Designing an antibody Fv against the flagellar protein FlgN

An arginine on a helix of FlgN, a flagellar protein from Lachnospiraceae, meets both chains of the starting antibody. Its long side chain offers a surface for packing and ends in a positive charge.

Target sequence: MNEELLLEILKQYRKQYNHVNEISRITRELETALQRNDTVSVQLLLGMRGEEMAEADGCRKNIRILSENVQEEDRERMERLLCAEPEVIRMEEGLTRQESSFLNQISDMHQKIKGILKAVVEVDKVLSKRLAGEKSYYVS

Starting Fv: VH: QVQLVQSGAEVKKPGASVKVSCKAFGYTFSGRYMHWVRQAPGQGLEWVGWIKTRSGETNYAQKFQGRVTMTRDTSISTAYMELSRLRSDDTAVYYCARESSELGNGLIWGQGTMVTVSS VL: DIQMTQSPSSVSASVGDRVTIACRASESVLFSLNWYQQRPGKAPQLLIYADEILESGVPSRFSGSGSGTDFTLTINSLQPEDFATYYCQQMISDPMTFGGGTKLEIK

Predicted starting complex, target first:
Amino acid sequence: MNEELLLEILKQYRKQYNHVNEISRITRELETALQRNDTVSVQLLLGMRGEEMAEADGCRKNIRILSENVQEEDRERMERLLCAEPEVIRMEEGLTRQESSFLNQISDMHQKIKGILKAVVEVDKVLSKRLAGEKSYYVS
Amino acid sequence: QVQLVQSGAEVKKPGASVKVSCKAFGYTFSGRYMHWVRQAPGQGLEWVGWIKTRSGETNYAQKFQGRVTMTRDTSISTAYMELSRLRSDDTAVYYCARESSELGNGLIWGQGTMVTVSS
Amino acid sequence: DIQMTQSPSSVSASVGDRVTIACRASESVLFSLNWYQQRPGKAPQLLIYADEILESGVPSRFSGSGSGTDFTLTINSLQPEDFATYYCQQMISDPMTFGGGTKLEIK
């Protein structure tokens, strides 16, 4: 396992986590702005959230590129261990302490990101119906 | 949920040995590393070494190489640190500390064992 | 060996104050820097791991930040229970090393 590659992947997950947290915060603010009919804030928040979404998507793409750019000898091990459950990582033989640490942190970030995004999607389904009404007004 | 309970205080003469135990309680005693760290009275923290709980492999700080032996008994979830040829500057609180597999590499500490070396 | 330098060695502050504690590593310890709180007569307790992530149950007035070699622990709105000694610690390489500690005292 390449420690430098794991560190680069972890950097992308840490960045993605930050952007996903911003998406969550902005989504809550968007809900409030819609409730008070603050159309100026709604437009600003939509733009800000769109930028955060693009950044998060960039991190996801970078993670895919990095995870596919492994030496052939490490490919099977990377596929088994990346974003694996903590027990799987703990049971793996031959990991250095640093490799184990980075893999554990990657798994933790992955789970946190999934949880936040799941919650955002549920809220956004409701907001999208209201936002579609707002968009129809300005698009036409 | 994981607790580390260490053996009681020890008073030893110079030249003797001491063996401190550290028993883990909880269903998650599957951490990969148990660390030992000491703290002399009024002083900072000094790493002694680690033991891998599965294999028994160890790594010691150079200062303690040749005087420290770390072992474990997985059947009772207990780690041990033995320090030989004690001298007065070995007087310290000795802590075991485990790595949390769910928190990356943060340490969870036992309550400490006071070892006093006096003539 | 990675040397960890903490500053200040002690700081005197009042309840409600904002306090910052610095930790410098002699080489990068990115994502492997921990902070501990030690109350008198007690074992150290984990506050922050992986440079900036709060341990479960730690109040949000604690925060960590860092740039790979330079790290800070910040306590916003100091409470009576926060008067203790604080240690940074790197876990990227053996031997594990600690900062010298920062004693936070009531003014």

H: and L: mark the binder's heavy and light chains, and unprefixed residues belong to the target. Numbering is sequential along each chain. None of these binders has been made or assayed, so every structure and outcome is a prediction. Each mutant is built on the current lead, initially the starting Fv.

1. Problem: H:Ser30 and L:Ile92 form backbone hydrogen bonds with Arg90 and Gln98 respectively, and H:Tyr33 rests against Arg97. Do H:S30Q, H:Y33T and L:I92L together help or harm binding? Solution: They harm predicted binding greatly and are discarded. The mutant cannot be placed reliably on the target, so no contacts explain the loss.

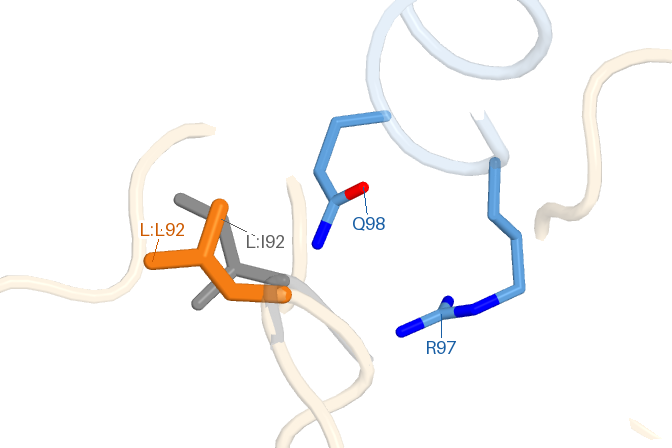
L:I92L overlaid on the earlier pose, with the old side chain gray, the new one orange, and target residues Arg97 and Gln98 blue. The close-ups each come from a single predicted structure, whose polar contacts are dashed; the description keeps to bonds found in a majority of the models.

2. Problem: H:Leu103, in CDR-H3, has no stable contact with the target. How does H:L103T compare with the current lead? Solution: It is predicted to be far ahead and becomes the lead. The threonine only grazes Asn104, Gln105 and Asp108, but H:Glu99 gains a salt bridge with Arg97, and H:Gly104 a backbone hydrogen bond with Ser101. A small polar residue probably suits this polar patch and lets the loop settle.

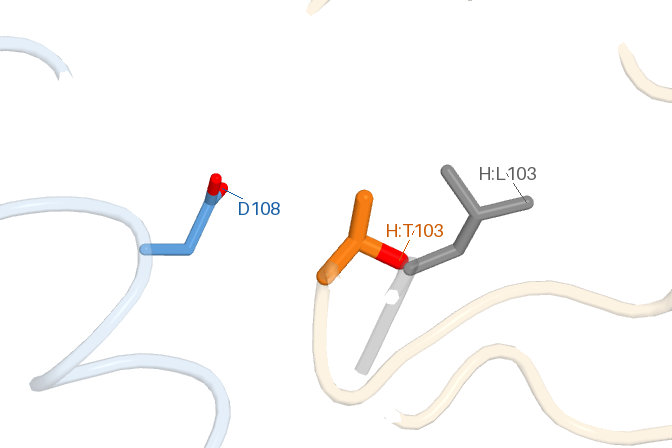
H:L103T beside Asp108.

3. Problem: H:Arg32 lies near the like-charged Arg90, and L:Ala50 has a backbone hydrogen bond with Arg14. Are H:R32E and L:A50Y worth keeping? Solution: No, predicted binding declines. H:Glu32 lies against Arg90, while L:Tyr50 keeps the backbone bond and reaches Gln105 and Asp108. Despite other gains, H:Trp50 leaves Arg97 and H:Gly104 loses Ser101, which may outweigh the new contacts.

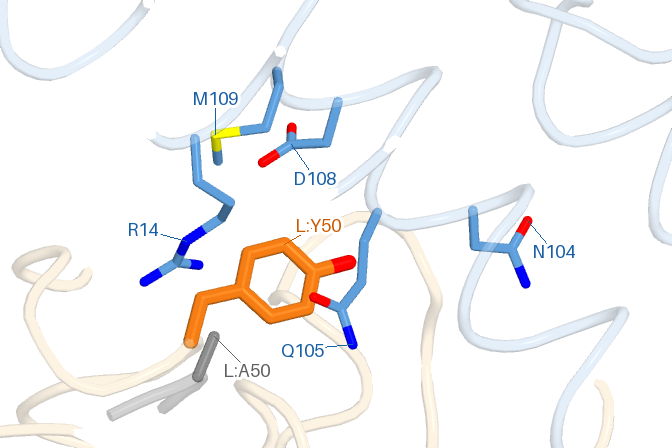
L:A50Y among Arg14, Asn104, Gln105, Asp108 and Met109.

4. Problem: H:Ser30 and H:Gly31 brush Arg90, and H:Arg54 leans on Met91. Do H:S30T, H:G31D and H:R54N help or harm? Solution: They harm modelled binding, and the lead stands. H:Thr30 has no lasting contact and H:Asn54 scarcely reaches Met91. H:Asp31 makes a backbone hydrogen bond with Arg90 but sits against the negative Glu87. That repulsion may contribute, as may the loss of the H:Glu99 salt bridge and the H:Gly104 bond.

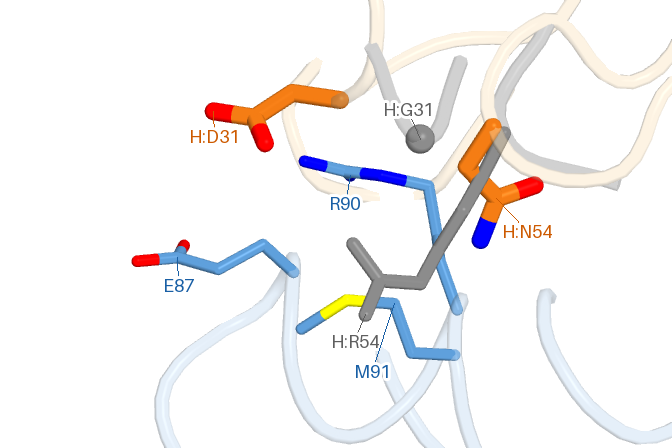
H:G31D and H:R54N near Glu87, Arg90 and Met91, with the old binder overlaid on the new pose.

5. Problem: H:Glu99 forms a salt bridge with Arg97, as L:Glu52 does with Arg14, while H:Ser101 skims Pro86, Arg90 and Asn104. Where does a mutant with H:E99L, H:S101T and L:E52D stand? Solution: Far behind the current lead in predicted binding, so it is dropped. No dependable bound structure emerges. Removing a charged partner of Arg97 is a plausible cause, but the mutations cannot be separated.

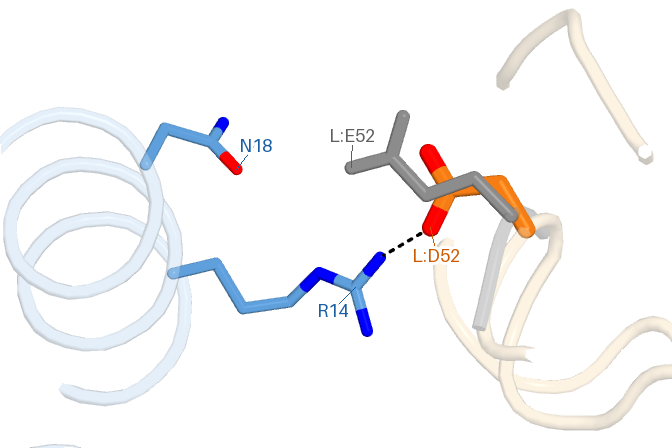
L:E52D with Arg14 and Asn18.

6. Problem: H:Ser101 lightly contacts Pro86, Arg90 and Asn104, and the framework residue L:Tyr49 hydrogen-bonds to Lys112. Should H:S101D and L:Y49F be adopted? Solution: No, computed binding falls sharply. Neither new residue holds a target contact, and H:Gly104 loses its bond to Ser101. Phenylalanine lacks the hydroxyl that presumably engages Lys112, and the aspartate may unsettle CDR-H3.

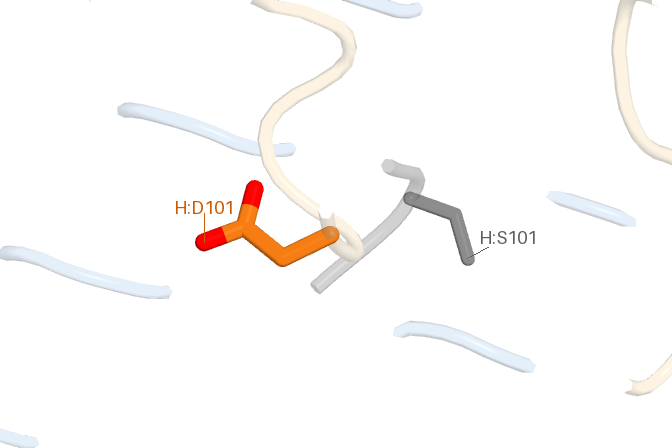
H:S101D, with the old binder overlaid on the new pose and no target residue near enough to draw.

7. Problem: L:Ile92, in CDR-L3, now only grazes Arg97 and Gln98. Does L:I92V help or harm? Solution: It harms predicted binding and is set aside. Valine, one carbon smaller, makes the same faint contacts, so these do not explain the result. The H:Gly104 bond to Ser101 disappears, suggesting an indirect effect.

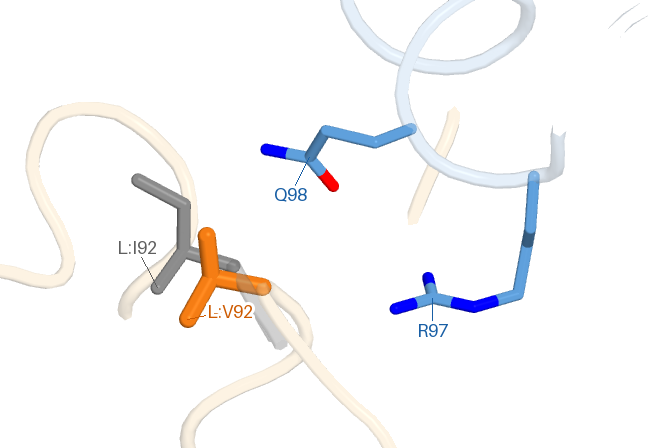
L:I92V next to Arg97 and Gln98.

8. Problem: H:Arg32 still faces the positive Arg90, and L:Ile92 just reaches Arg97 and Gln98. How do H:R32F and L:I92R stack up against the current lead? Solution: Ahead in predicted binding, and both carry forward. H:Phe32 lies against Arg90, while L:Arg92 forms a salt bridge with Glu3 and contacts Gln98 and Phe102. Relief of repulsion, the new charge pair or both could be responsible.

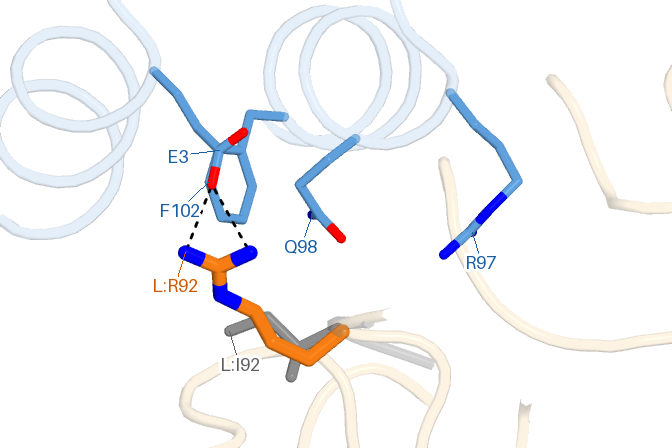
L:I92R with Glu3, Arg97, Gln98 and Phe102.

9. Problem: H:Ser30 brushes Arg90, L:Ile53 rests on Arg14, and L:Met96 rests on Arg97. Are H:S30I, L:I53D and L:M96L worth keeping? Solution: Yes, modelled binding improves, and this mutant becomes the lead. H:Ile30 settles against Met91 and L:Asp53 pairs with Arg14, which loses its bonds to L:Ala50 and L:Glu52. L:Leu96 hardly reaches Arg97, and L:Arg92 stops packing against Gln98. The new hydrophobic contact and charge pair probably outweigh these losses.

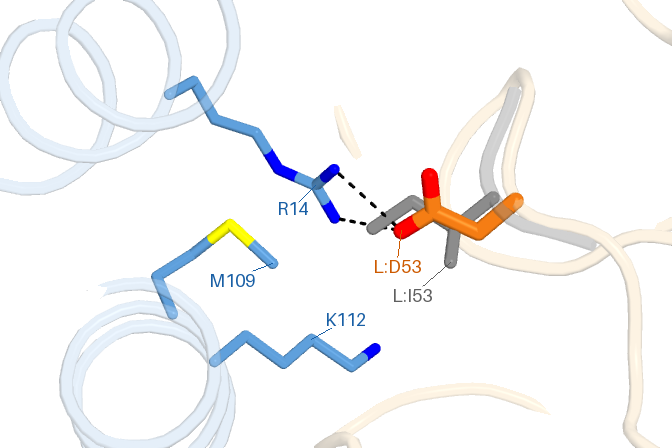
L:I53D near Arg14, Met109 and Lys112.

10. Problem: H:Phe32 lies against Arg90, and L:Asp53 has its salt bridge with Arg14. Do H:F32W and L:D53N help or harm? Solution: They are predicted to harm binding, and neither is kept. Tryptophan preserves the Arg90 contact, but L:Asn53 only skims Arg14, Met109 and Lys112. Losing the charge may be the cause, although CDR-H3 also exchanges several contacts.

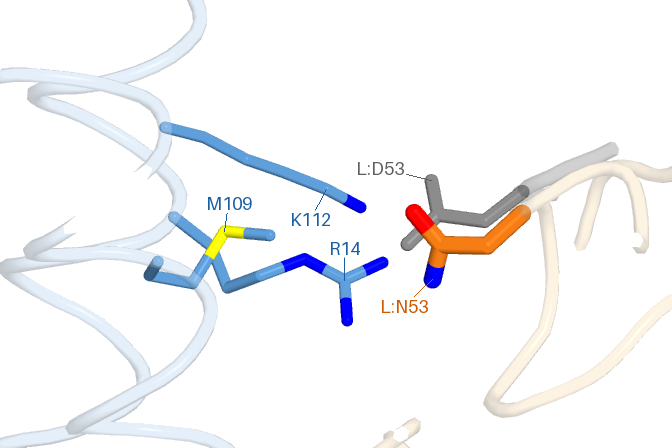
L:D53N, from the double mutant, with Arg14, Met109 and Lys112.

11. Problem: H:Tyr33, in CDR-H1, sits against Arg97. How does H:Y33W compare with the current lead? Solution: Its computed binding is far behind, so tyrosine stays. Tryptophan still meets Arg97 and the light chain gains contacts with Gln98, but H:Trp50 loses Arg97, H:Ile30 loses Met91, and H:Ser101 loses a hydrogen bond to Arg90. The larger ring seems to push neighbouring heavy-chain residues out of position.

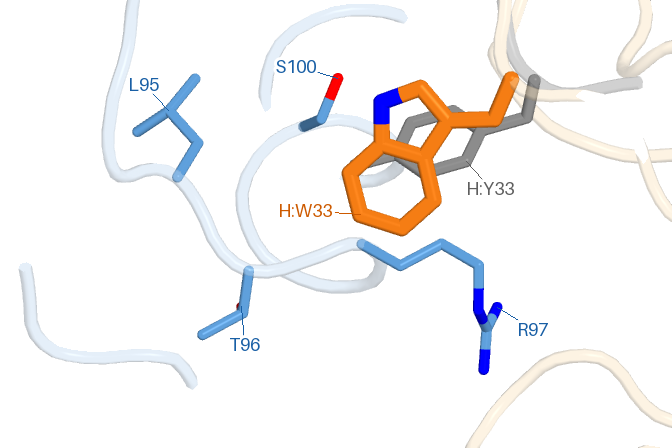
H:Y33W beside Leu95, Thr96, Arg97 and Ser100.

12. Problem: L:Asp53, in CDR-L2, pairs with Arg14. Is L:D53N alone worth adopting? Solution: No, predicted binding declines. Asparagine makes only glancing contacts, and CDR-H3 trades its hydrogen bonds to Arg90 and Gln105 for one to Ser101. L:Ala50 and L:Glu52 regain Arg14 without making up the difference. Because asparagine resembles aspartate in shape, the negative charge is probably what matters.

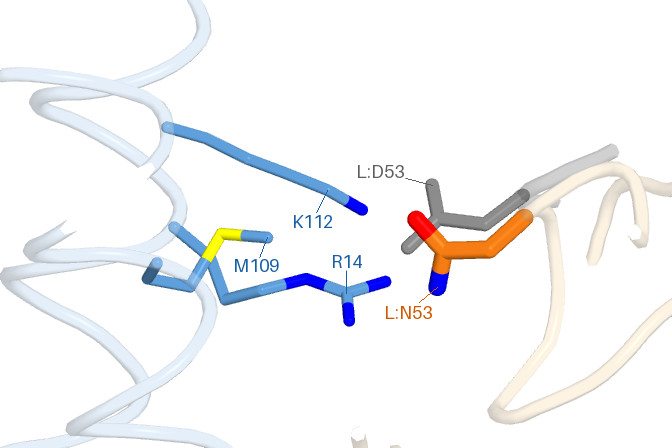
L:D53N alone, with Arg14, Met109 and Lys112.

13. Problem: H:Arg54 lies on Met91, hydrogen-bonds to its backbone and pairs with Glu93. L:Leu30 grazes Lys11, and L:Arg92 engages Glu3 and Phe102. Do H:R54T, L:L30F and L:R92K help or harm? Solution: They harm modelled binding severely and are rejected. L:Phe30 finds Leu7, but H:Thr54 and L:Lys92 make only faint contacts. The lost salt bridges are a likely cause, and lysine, though positive, does not reproduce arginine's contacts in this mutant.

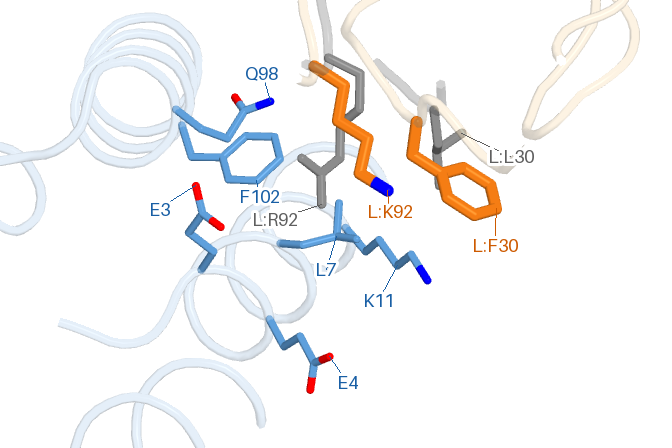
L:R92K and L:L30F among Glu3, Glu4, Leu7, Lys11, Gln98 and Phe102.

14. Problem: H:Lys52 brushes Arg90, Glu92 and Leu95, and H:Asn105 hydrogen-bonds to Gln105. How do H:K52E and H:N105S fare against the current lead? Solution: Roughly level in predicted binding, and the lead is unchanged. H:Glu52 has no persistent contact, and H:Ser105 only grazes Gln105. Both positions may be tolerant, or their effects may cancel.

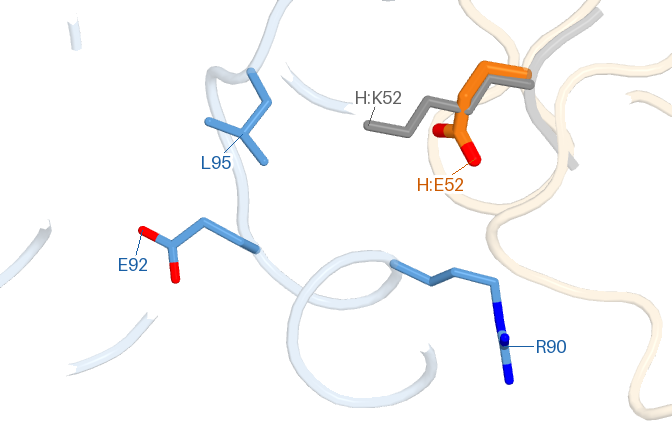
H:K52E near Arg90, Glu92 and Leu95.

15. Problem: H:Ile30 rests on Met91, H:His35 just reaches Arg97, and H:Arg54 holds Met91 and Glu93. Should H:I30Y, H:H35E and H:R54L be kept? Solution: No, predicted binding drops steeply. H:Glu35 gains a salt bridge with Arg97, but H:Glu99 loses its own. H:Tyr30 merely skims Arg90 and Met91, and H:Leu54 keeps the Met91 packing without the polar bonds. Exchanging partners at Arg97 probably cannot offset the weaker hold around Met91.

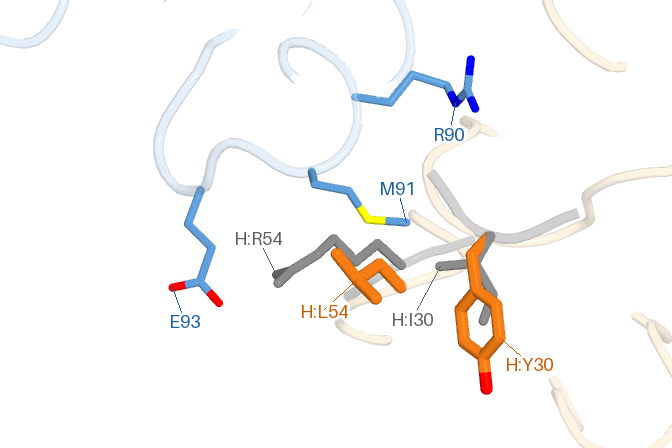
H:R54L and H:I30Y with Arg90, Met91 and Glu93.

The best design overall is mutant 9, which carries H:S30I, H:R32F, H:L103T, L:I53D, L:I92R and L:M96L. It is predicted to bind far better than the start, and its interface is modelled with confidence.

Final Fv: VH: QVQLVQSGAEVKKPGASVKVSCKAFGYTFIGFYMHWVRQAPGQGLEWVGWIKTRSGETNYAQKFQGRVTMTRDTSISTAYMELSRLRSDDTAVYYCARESSETGNGLIWGQGTMVTVSS VL: DIQMTQSPSSVSASVGDRVTIACRASESVLFSLNWYQQRPGKAPQLLIYADEDLESGVPSRFSGSGSGTDFTLTINSLQPEDFATYYCQQMRSDPLTFGGGTKLEIK

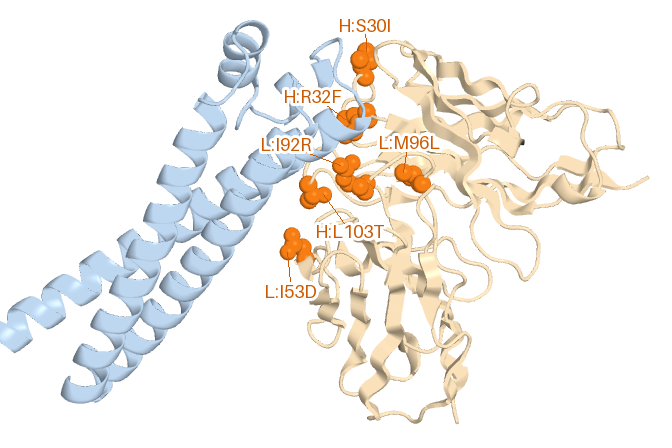
The final complex, with the target pale blue, the binder pale orange and side chains that differ from the start as orange spheres.

The predictions favor a binder that surrounds Arg97 with aromatic and acidic side chains: H:Tyr33 and H:Trp50 for packing, and H:Glu99 and L:Asp94 for charge. They also favor small, polar threonine at H:103, the only mutation to give a gain by itself. It appears to help H:Gly104 bond with Ser101, a contact that several poorer mutants lose.

Around Arg90 and Met91, the preferred design has aromatic H:Phe32 and aliphatic H:Ile30, with H:Arg54 reaching Glu93. In the light chain, L:Phe31 covers Leu7, Leu10, Lys11 and Arg14, acidic L:Asp53 pairs with Arg14, L:Arg92 spans Glu3 and Phe102, and L:Tyr49 hydrogen-bonds to Lys112. Most of these preferences rest on grouped mutations or on modelled contacts alone.

On the evidence of single mutations, the predictions disfavor tryptophan at H:33, asparagine at L:53 and valine at L:92. Less directly, they argue against placing like charges together, removing the binder's partners for Glu3, Glu93, Arg97 or Lys112, and adding a contact at the expense of the CDR-H3 bonds already in place.